Q: A methionine on one of the target's helices sits among several side chains of a nanobody. The target is a KH domain-containing protein from unclassified Candidatus Micrarchaeota.

Target sequence: MKLSMQEIGLLNLLESATGAQGRDAVAVGEKLVFVVNEGQLGRAIGKGGEGLRRLEARVGKQVEVVEYAEGAEKFARNLFAPVNAENVEVKNGTAFVRFKGEDKGRAIGRGGEKAERARALLERFHGLKLKIL

Starting nanobody: EVQLVESGGGLVQTGDSLRLSCAASGSTRDILIMAWFRQAPGKQRELVARVNYRGKTYYADFAKVRFTISRDTAKQTVYLQMSSLRPEDTAVYYCAVNVLYLVYWGQGTQVTVSS

Backbone model:
């Protein structure tokens, strides 16, 4: 993956503000989503969300953080955290992610924001389409 | 609010060494990355090397053996030491910095390597 100078700068800003190591920063809607390395999510968010607030202040826009995973199924689960998927299955270029009926609204997010974030990142990192069940 | 002044370019022969300098002035407190890029005629601008605020470096594959990036934080200056220069290194070399995440570019300095 080839990163622009601005993207590399955003990853260094992530490290400077939070200490967390990231691999990508992607604009999704009006928000900036940082994809942090495995094990780095807690460090990026910080105690009481302090890391996230510092990052937002320095970037000047709303920020979200998701945790990378090498496996497509685990990454798909990470994209919807803290909502737990009942099942994740990858078939024929599509990630099928199933939720309990009561969780589906939270998984999709207000205005579909969370689903759109997941769709963008699954395509970017794994070339997969997303279907929420 | 950051100005970049590059120097050290010129015409050299194959096998020569050359040291490029880029001095940053203005609001330099939040410089997180200093980098060198190059652009040969008819080609896209490409990264040569970068160094971040902790001194961590990254080199393009073609630069790993022959080029060295360094910075002097007291002088707010980044250097590119180029050795064993070849005609294919002929390009305009650009200094770039990230102030936080915003990118500023220098005007570039020409390096020409004759056979």
């Amino acid at each position: 993956m080839k990163l622009s100078m601005q993207e590399i700068g955003l990853l260094n800003l992530l490290e400077s503000a939070t200490g967390a190591q990231g691999r990508d920063a992607v604009a999704v809607g009006e928000k900036l989503v940082f994809v942090v390395n495995e094990g780095q999510l807690g460090r990026a968010i910080g105690k009481g969300g302090e890391g996230l607030r510092r990052l937002e202040a320095r970037v000047g826009k709303q920020v979200e953080v998701v945790e990378y995973a090498e496996g497509a199924e685990k990454f798909a689960r990470n994209l919807f955290a803290p909502v737990n998927a009942e099942n994740v299955e990858v078939k024929n270029g599509t990630a099928f992610v199933r939720f309990k009926g009561e969780d589906k609204g939270r998984a999709i997010g207000r205005g579909g924001e969370k689903a759109e974030r997941a769709r963008a990142l699954l395509e970017r990192f794994h070339g997969l389409k997303l279907k929420i069940l | 609010e950051v100005q970049l002044v590059e120097s050290g370019g010129g015409l050299v022969q194959t096998g020569d060494s050359l040291r490029l300098s880029c001095a940053a002035s203005g609001s330099t407190r939040d410089i997180l990355i200093m980098a060198w890029f190059r652009q040969a005629p008819g080609k896209q601008r490409e990264l040569v090397a970068r160094v971040n605020y902790r001194g961590k470096t990254y080199y393009a594959d073609f630069a790993k053996v022959r080029f060295t990036i360094s910075r002097d934080t007291a002088k707010q200056t980044v250097y590119l030491q180029m050795s064993s220069l070849r005609p294919e290194d002929t390009a305009v070399y650009y200094c770039a910095v990230n102030v936080l995440y915003l990118v500023y570019w220098g005007q570039g300095t020409q390096v020409t390597v004759s056979s």

How do they meet?

A: Every structure and binding outcome here is computed, not measured. That methionine, target Met5, touches binder Ile33, Ala35, Phe37, Asn98 and Val103. Numbering is sequential along each chain, and mutations always refer to the binder.

Q: After Ala35 to Phe, Asn52 to Gln, Asn98 to Glu and Tyr101 to Asn, how well does it bind?

A: Probably far less well. Ala35 and Asn98 originally touch target Met5, Asn52 hydrogen-bonds to target Asn12, and Tyr101 lies against target Gln6, Leu10 and Val59. No reliable pose emerges, so new contacts are unknown.

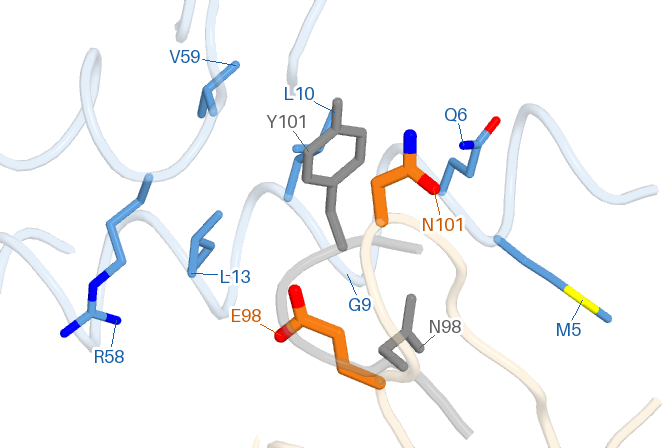
Tyr101 to Asn and Asn98 to Glu near target Met5 and Leu10, with old side chains gray, new ones orange and target residues blue. Only one of the repeated predictions is pictured each time, with dashes for its possible hydrogen bonds; a bond that most other predictions lack is treated as absent in the text.

Q: Characterise the outcome of Asn98 to Ser and Leu100 to Gly.

A: Impaired binding is predicted. These CDR3 mutations shorten a hydrogen-bond partner of target Met5's backbone and remove a side chain touching target Leu13. The resulting pose is uncertain.

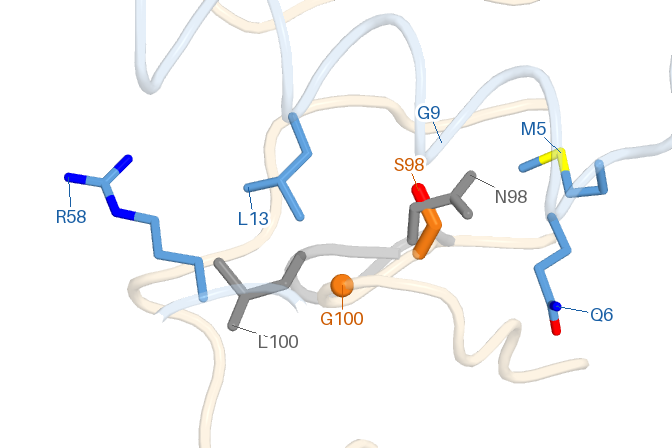
Asn98 to Ser and Leu100 to Gly, overlaid on the earlier pose near target Met5 and Leu13.

Q: How does Ile33 to Trp with Tyr101 to Ser compare with the best design so far?

A: Its predicted affinity falls far short, with no dependable pose. Tryptophan may crowd Ile33's place against target Met5, Ile8 and Asn12, while serine lacks Tyr101's broad ring.

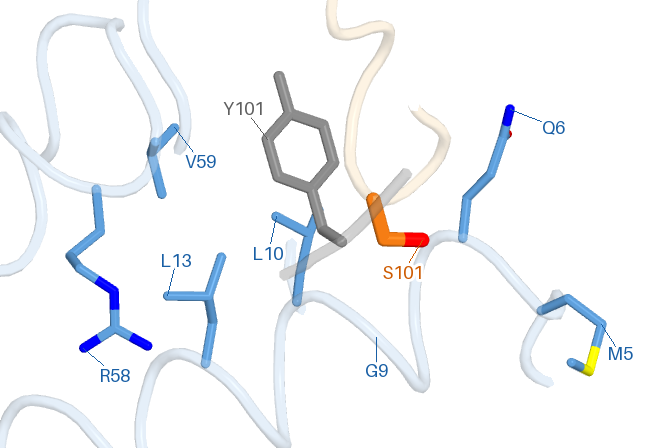
Tyr101 to Ser near target Gln6, Leu10 and Val59.

Q: After Tyr58 to Asp and Leu100 to Gly, how well does it bind?

A: Probably much less well, and its placement is unclear. Leu100's contact with target Leu13 is given up again, but Tyr58 has no steady target contact, so contacts don't explain the size of the drop.

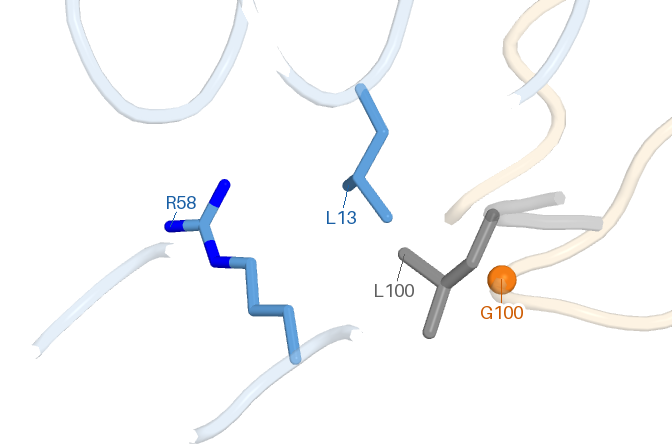
Leu100 to Gly, overlaid on the earlier pose near target Leu13 and Arg58.

Q: Characterise Leu32 to Val, Arg50 to Val, Tyr53 to Asp and Tyr101 to Lys.

A: Severely impaired binding is predicted, without a settled pose. The first three shorten side chains touching target Leu13, Ile8 and Ser16, respectively. Lysine may also bring unwelcome charge near target Leu10.

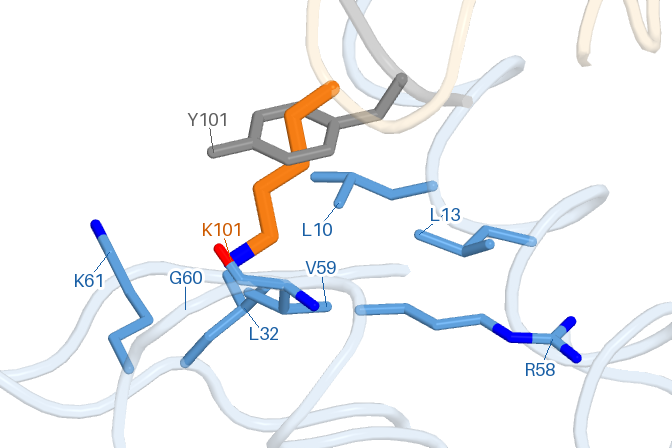
Tyr101 to Lys, overlaid on the earlier pose near target Leu10 and Val59.

Q: How does Ala35 to Val, Arg50 to Leu, Leu100 to Thr and Tyr101 to Gly compare?

A: It falls far below the best design so far in predicted affinity. Valine adds bulk beside target Met5, while the others shrink side chains touching target Ile8, Leu13 and Leu10. Either could hurt; no trustworthy pose shows which.

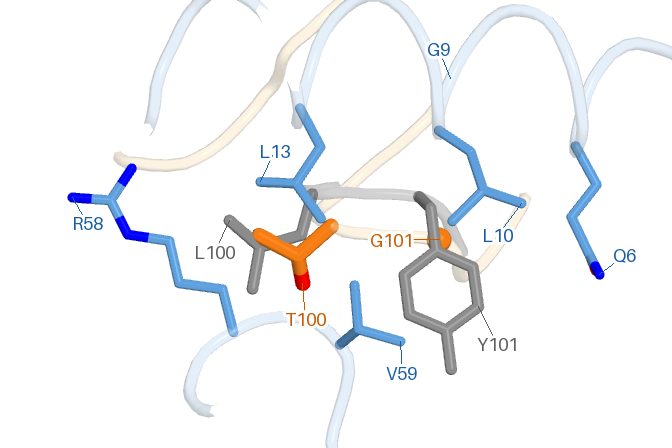
Tyr101 to Gly and Leu100 to Thr, overlaid on the earlier pose near target Leu10 and Leu13.

Q: After Ile33 to Met, Tyr53 to Val, Arg54 to Met and Ala96 to Leu, how well does it bind?

A: Probably far more weakly, with its pose unresolved. Valine cannot make Tyr53's hydrogen bond to target Ser16's backbone, nor methionine Arg54's salt bridge with target Glu15. The other mutations reshape the surface facing target Met5.

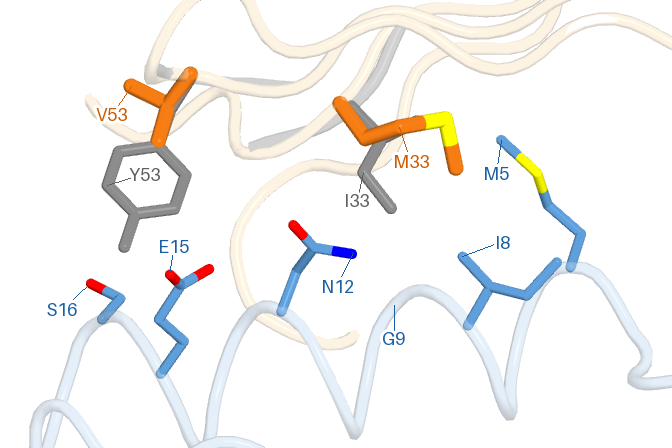
Ile33 to Met and Tyr53 to Val, overlaid on the earlier pose near target Met5 and Ser16.

Q: Characterise Arg50 to Leu with Tyr101 to Trp.

A: Greatly impaired binding is predicted, with no convincing pose. Leucine may fit target Ile8 differently from arginine. Tryptophan stays aromatic but lacks the hydroxyl that presumably bonds Tyr101 to target Val59's backbone.

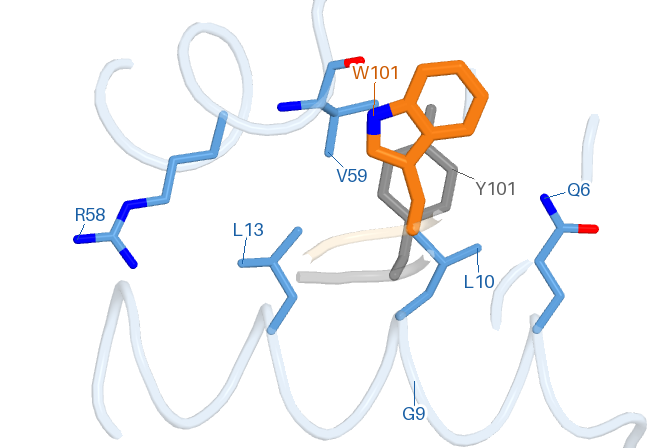
Tyr101 to Trp near target Leu10 and Val59.

Q: How does Leu32 to Asn with Arg54 to His compare?

A: Its expected affinity falls far short. Asparagine puts a polar group where Leu32 meets greasy target Leu13, and short, mostly neutral histidine is unlikely to keep the salt bridge to target Glu15. The new arrangement is uncertain.

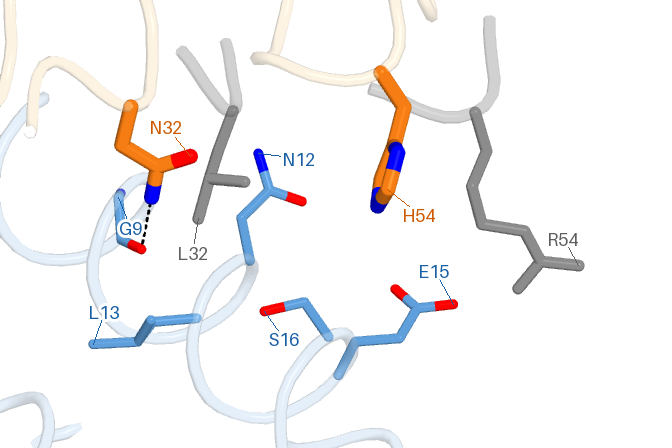
Leu32 to Asn and Arg54 to His near target Leu13 and Glu15.

Q: After Leu32 to Arg, Ile33 to Leu, Arg50 to Tyr and Tyr101 to Gln, how well does it bind?

A: Probably less well, with no firm pose. Polar side chains replace those against target Leu13 and Leu10, perhaps costing hydrophobic contact, while both residues touching target Ile8 change shape.

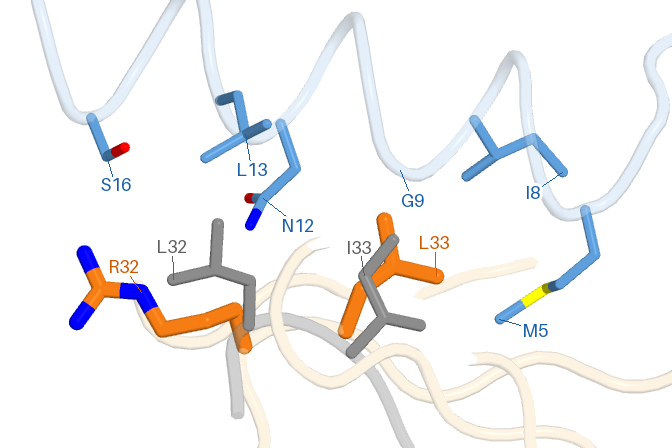
Ile33 to Leu and Leu32 to Arg near target Ile8 and Leu13.

Q: Characterise Ile33 to Val, Tyr53 to Ser, Arg54 to Tyr and Tyr101 to Asp.

A: Sharply impaired binding is predicted. Valine is a modest trim beside target Met5, but the rings against target Ser16 and Leu10 disappear, along with the charge paired with target Glu15. No credible pose emerges.

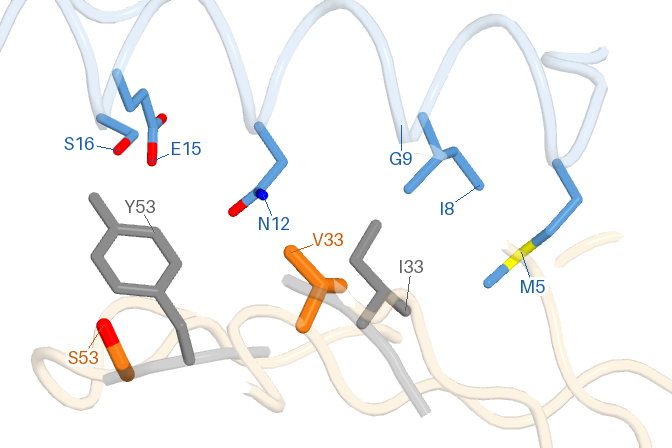
Ile33 to Val and Tyr53 to Ser near target Met5 and Ser16.

Q: How does Leu32 to Ala with Asn98 to Gln compare?

A: It trails far behind in predicted affinity and cannot be placed reliably. Alanine probably loses reach to target Leu13, and glutamine may be too long for Asn98's place beside target Met5 and Gly9.

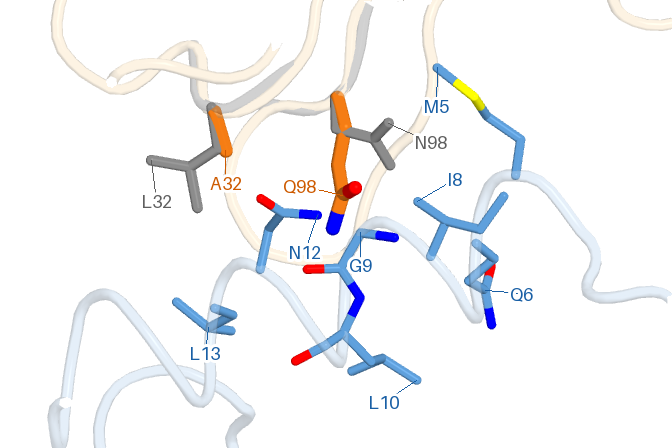
Asn98 to Gln and Leu32 to Ala, overlaid on the earlier pose near target Gly9 and Leu13.

Q: After Arg29 to Ser and Ile33 to Val, how well does it bind?

A: Probably far better, and both CDR1 mutations carry forward in the new best design so far. Val33 still touches target Met5, Ile8 and Asn12, while binder Leu32 gains contact with target Asn12 and Ala96 with target Met5. Smaller valine may allow closer seating. Position 29 has no steady contact before or after, but may still contribute.

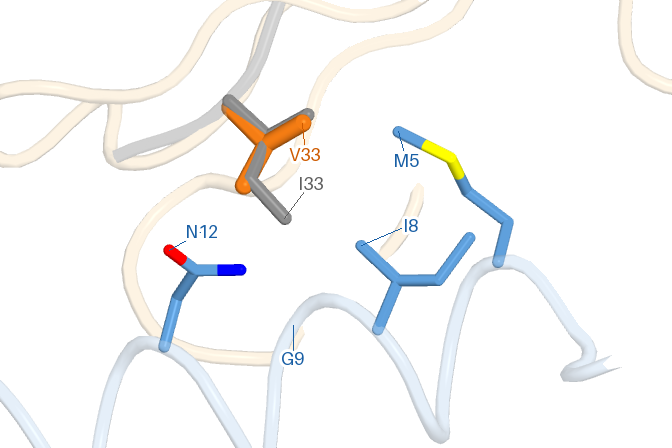
Ile33 to Val near target Met5, Ile8 and Asn12.

Q: Characterise Asn52 to Asp with Tyr53 to Phe.

A: Heavily impaired binding is predicted. Asp52 only grazes target Asn12, losing the hydrogen bond. Phe53 still rests against target Ser16 but lacks Tyr53's hydrogen bonds to that residue's backbone and target Glu15. Binder Tyr101 also loses packing with target Gln6. CDR2's polar groups therefore seem important, though this round cannot separate them.

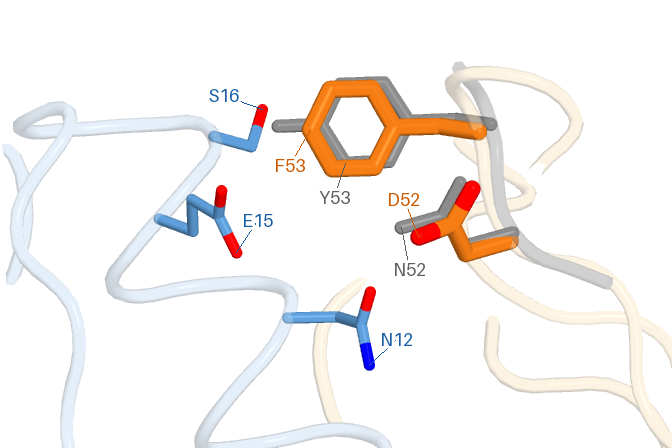
Tyr53 to Phe and Asn52 to Asp near target Asn12, Glu15 and Ser16.

Q: How does Arg50 to Phe, Asn98 to Ser, Leu100 to Gly and Leu102 to Asp compare?

A: It outperforms the best design so far in predicted affinity, and all four carry forward. Phe50 keeps contact with target Ile8, plausibly a better hydrophobic match, and binder Leu47 joins it. Ser98 loses the bond to target Met5's backbone; it and Gly100 only brush the target. Position 102 still has no steady contact, and binder Leu32 loses target Asn12.

Binder Tyr101 trades its contact with target Leu13 and bond to target Val59 for packing on target Leu32 and a backbone hydrogen bond to target Gln6. Ser98 and Gly100 fared worse together earlier, so their effect apparently depends on accompanying mutations.

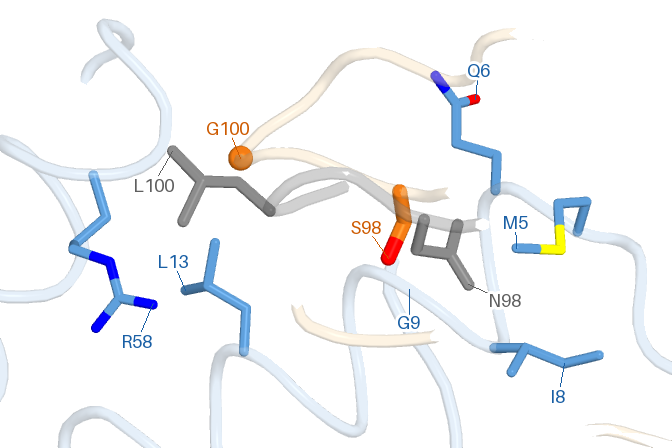
Asn98 to Ser and Leu100 to Gly near target Met5 and Leu13.

Q: After Val33 to Asp, Phe50 to Met, Tyr53 to Asn and Tyr101 to His, how well does it bind?

A: Probably far less well, with no clear pose. Aspartate may bury charge against target Met5 and Ile8, and the rings touching target Ile8, Ser16 and Leu10 vanish or shrink.

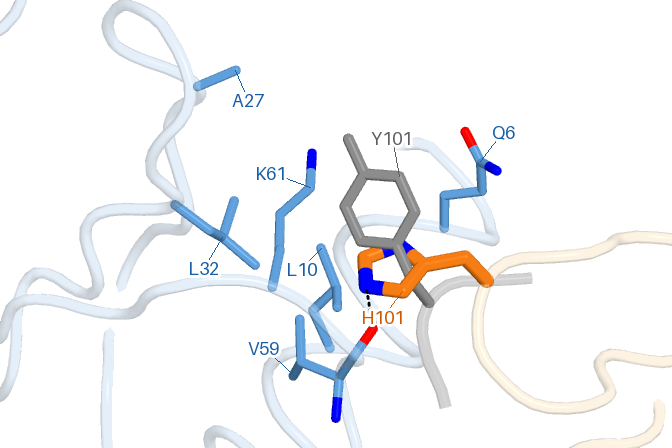
Tyr101 to His near target Leu10, Leu32 and Val59.

Q: Characterise Phe50 to Tyr, Tyr53 to Val, Ala96 to Arg and Tyr101 to His.

A: Strongly impaired binding is predicted, and the pose is doubtful. Tyrosine adds a hydroxyl near target Ile8, and arginine may crowd target Met5. Tyr53's hydrogen-bonding group goes, and histidine offers target Leu10 less hydrophobic surface.

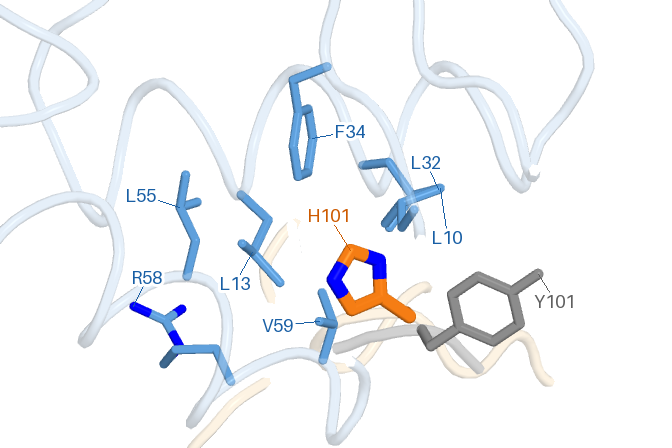
Tyr101 to His, overlaid on the earlier pose near target Leu10 and Val59.

Q: How does Leu32 to Val, Arg54 to Leu, Ala96 to Phe and Tyr101 to Arg compare?

A: Its predicted affinity falls far short, without a reliable pose. Valine offers target Leu13 less reach, leucine cannot pair with target Glu15, phenylalanine may crowd target Met5, and arginine brings positive charge near target Lys61.

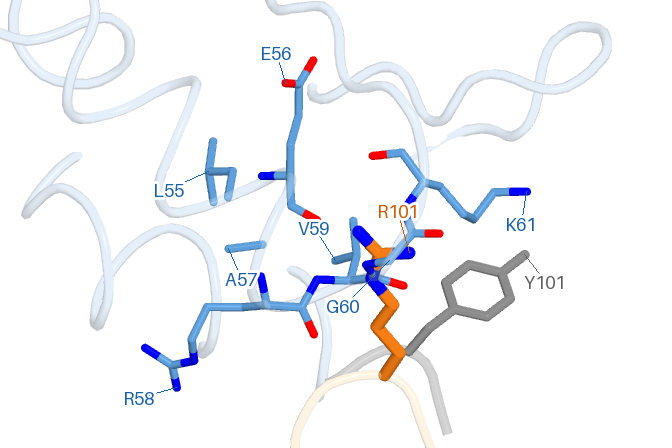
Tyr101 to Arg, overlaid on the earlier pose near target Val59 and Lys61.

Q: Which design is best overall?

A: The one carrying Ser29, Val33, Phe50, Ser98, Gly100 and Asp102. It is predicted to bind far better than the start, with moderate confidence in its interface.

Final sequence: EVQLVESGGGLVQTGDSLRLSCAASGSTSDILVMAWFRQAPGKQRELVAFVNYRGKTYYADFAKVRFTISRDTAKQTVYLQMSSLRPEDTAVYYCAVSVGYDVYWGQGTQVTVSS

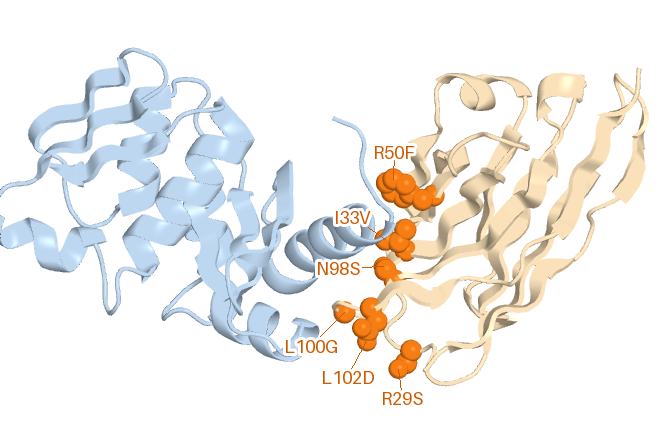
The whole final complex, target pale blue and binder pale orange, with changed side chains as orange spheres.

Q: What does this target want from a binder?

A: The predictions favor hydrophobic cover for target Met5: compact binder Val33, Ala35 and Ala96, backed by Phe37, Val103 and Trp105. They favor binder Leu47 and Phe50 against target Ile8, binder Leu32 against target Leu13, and Tyr101 across target Leu10, Leu32, Val59 and Lys61. On the polar side, they favor binder Asn52 bonding to target Asn12, Tyr53 to target Glu15 and Ser16, and positively charged Arg54 pairing with target Glu15.

They disfavor bulk or charge at binder positions 33, 35 and 96, losing those CDR2 polar groups, and replacing Tyr101. Because mutations always came in groups, each single-position preference remains an inference.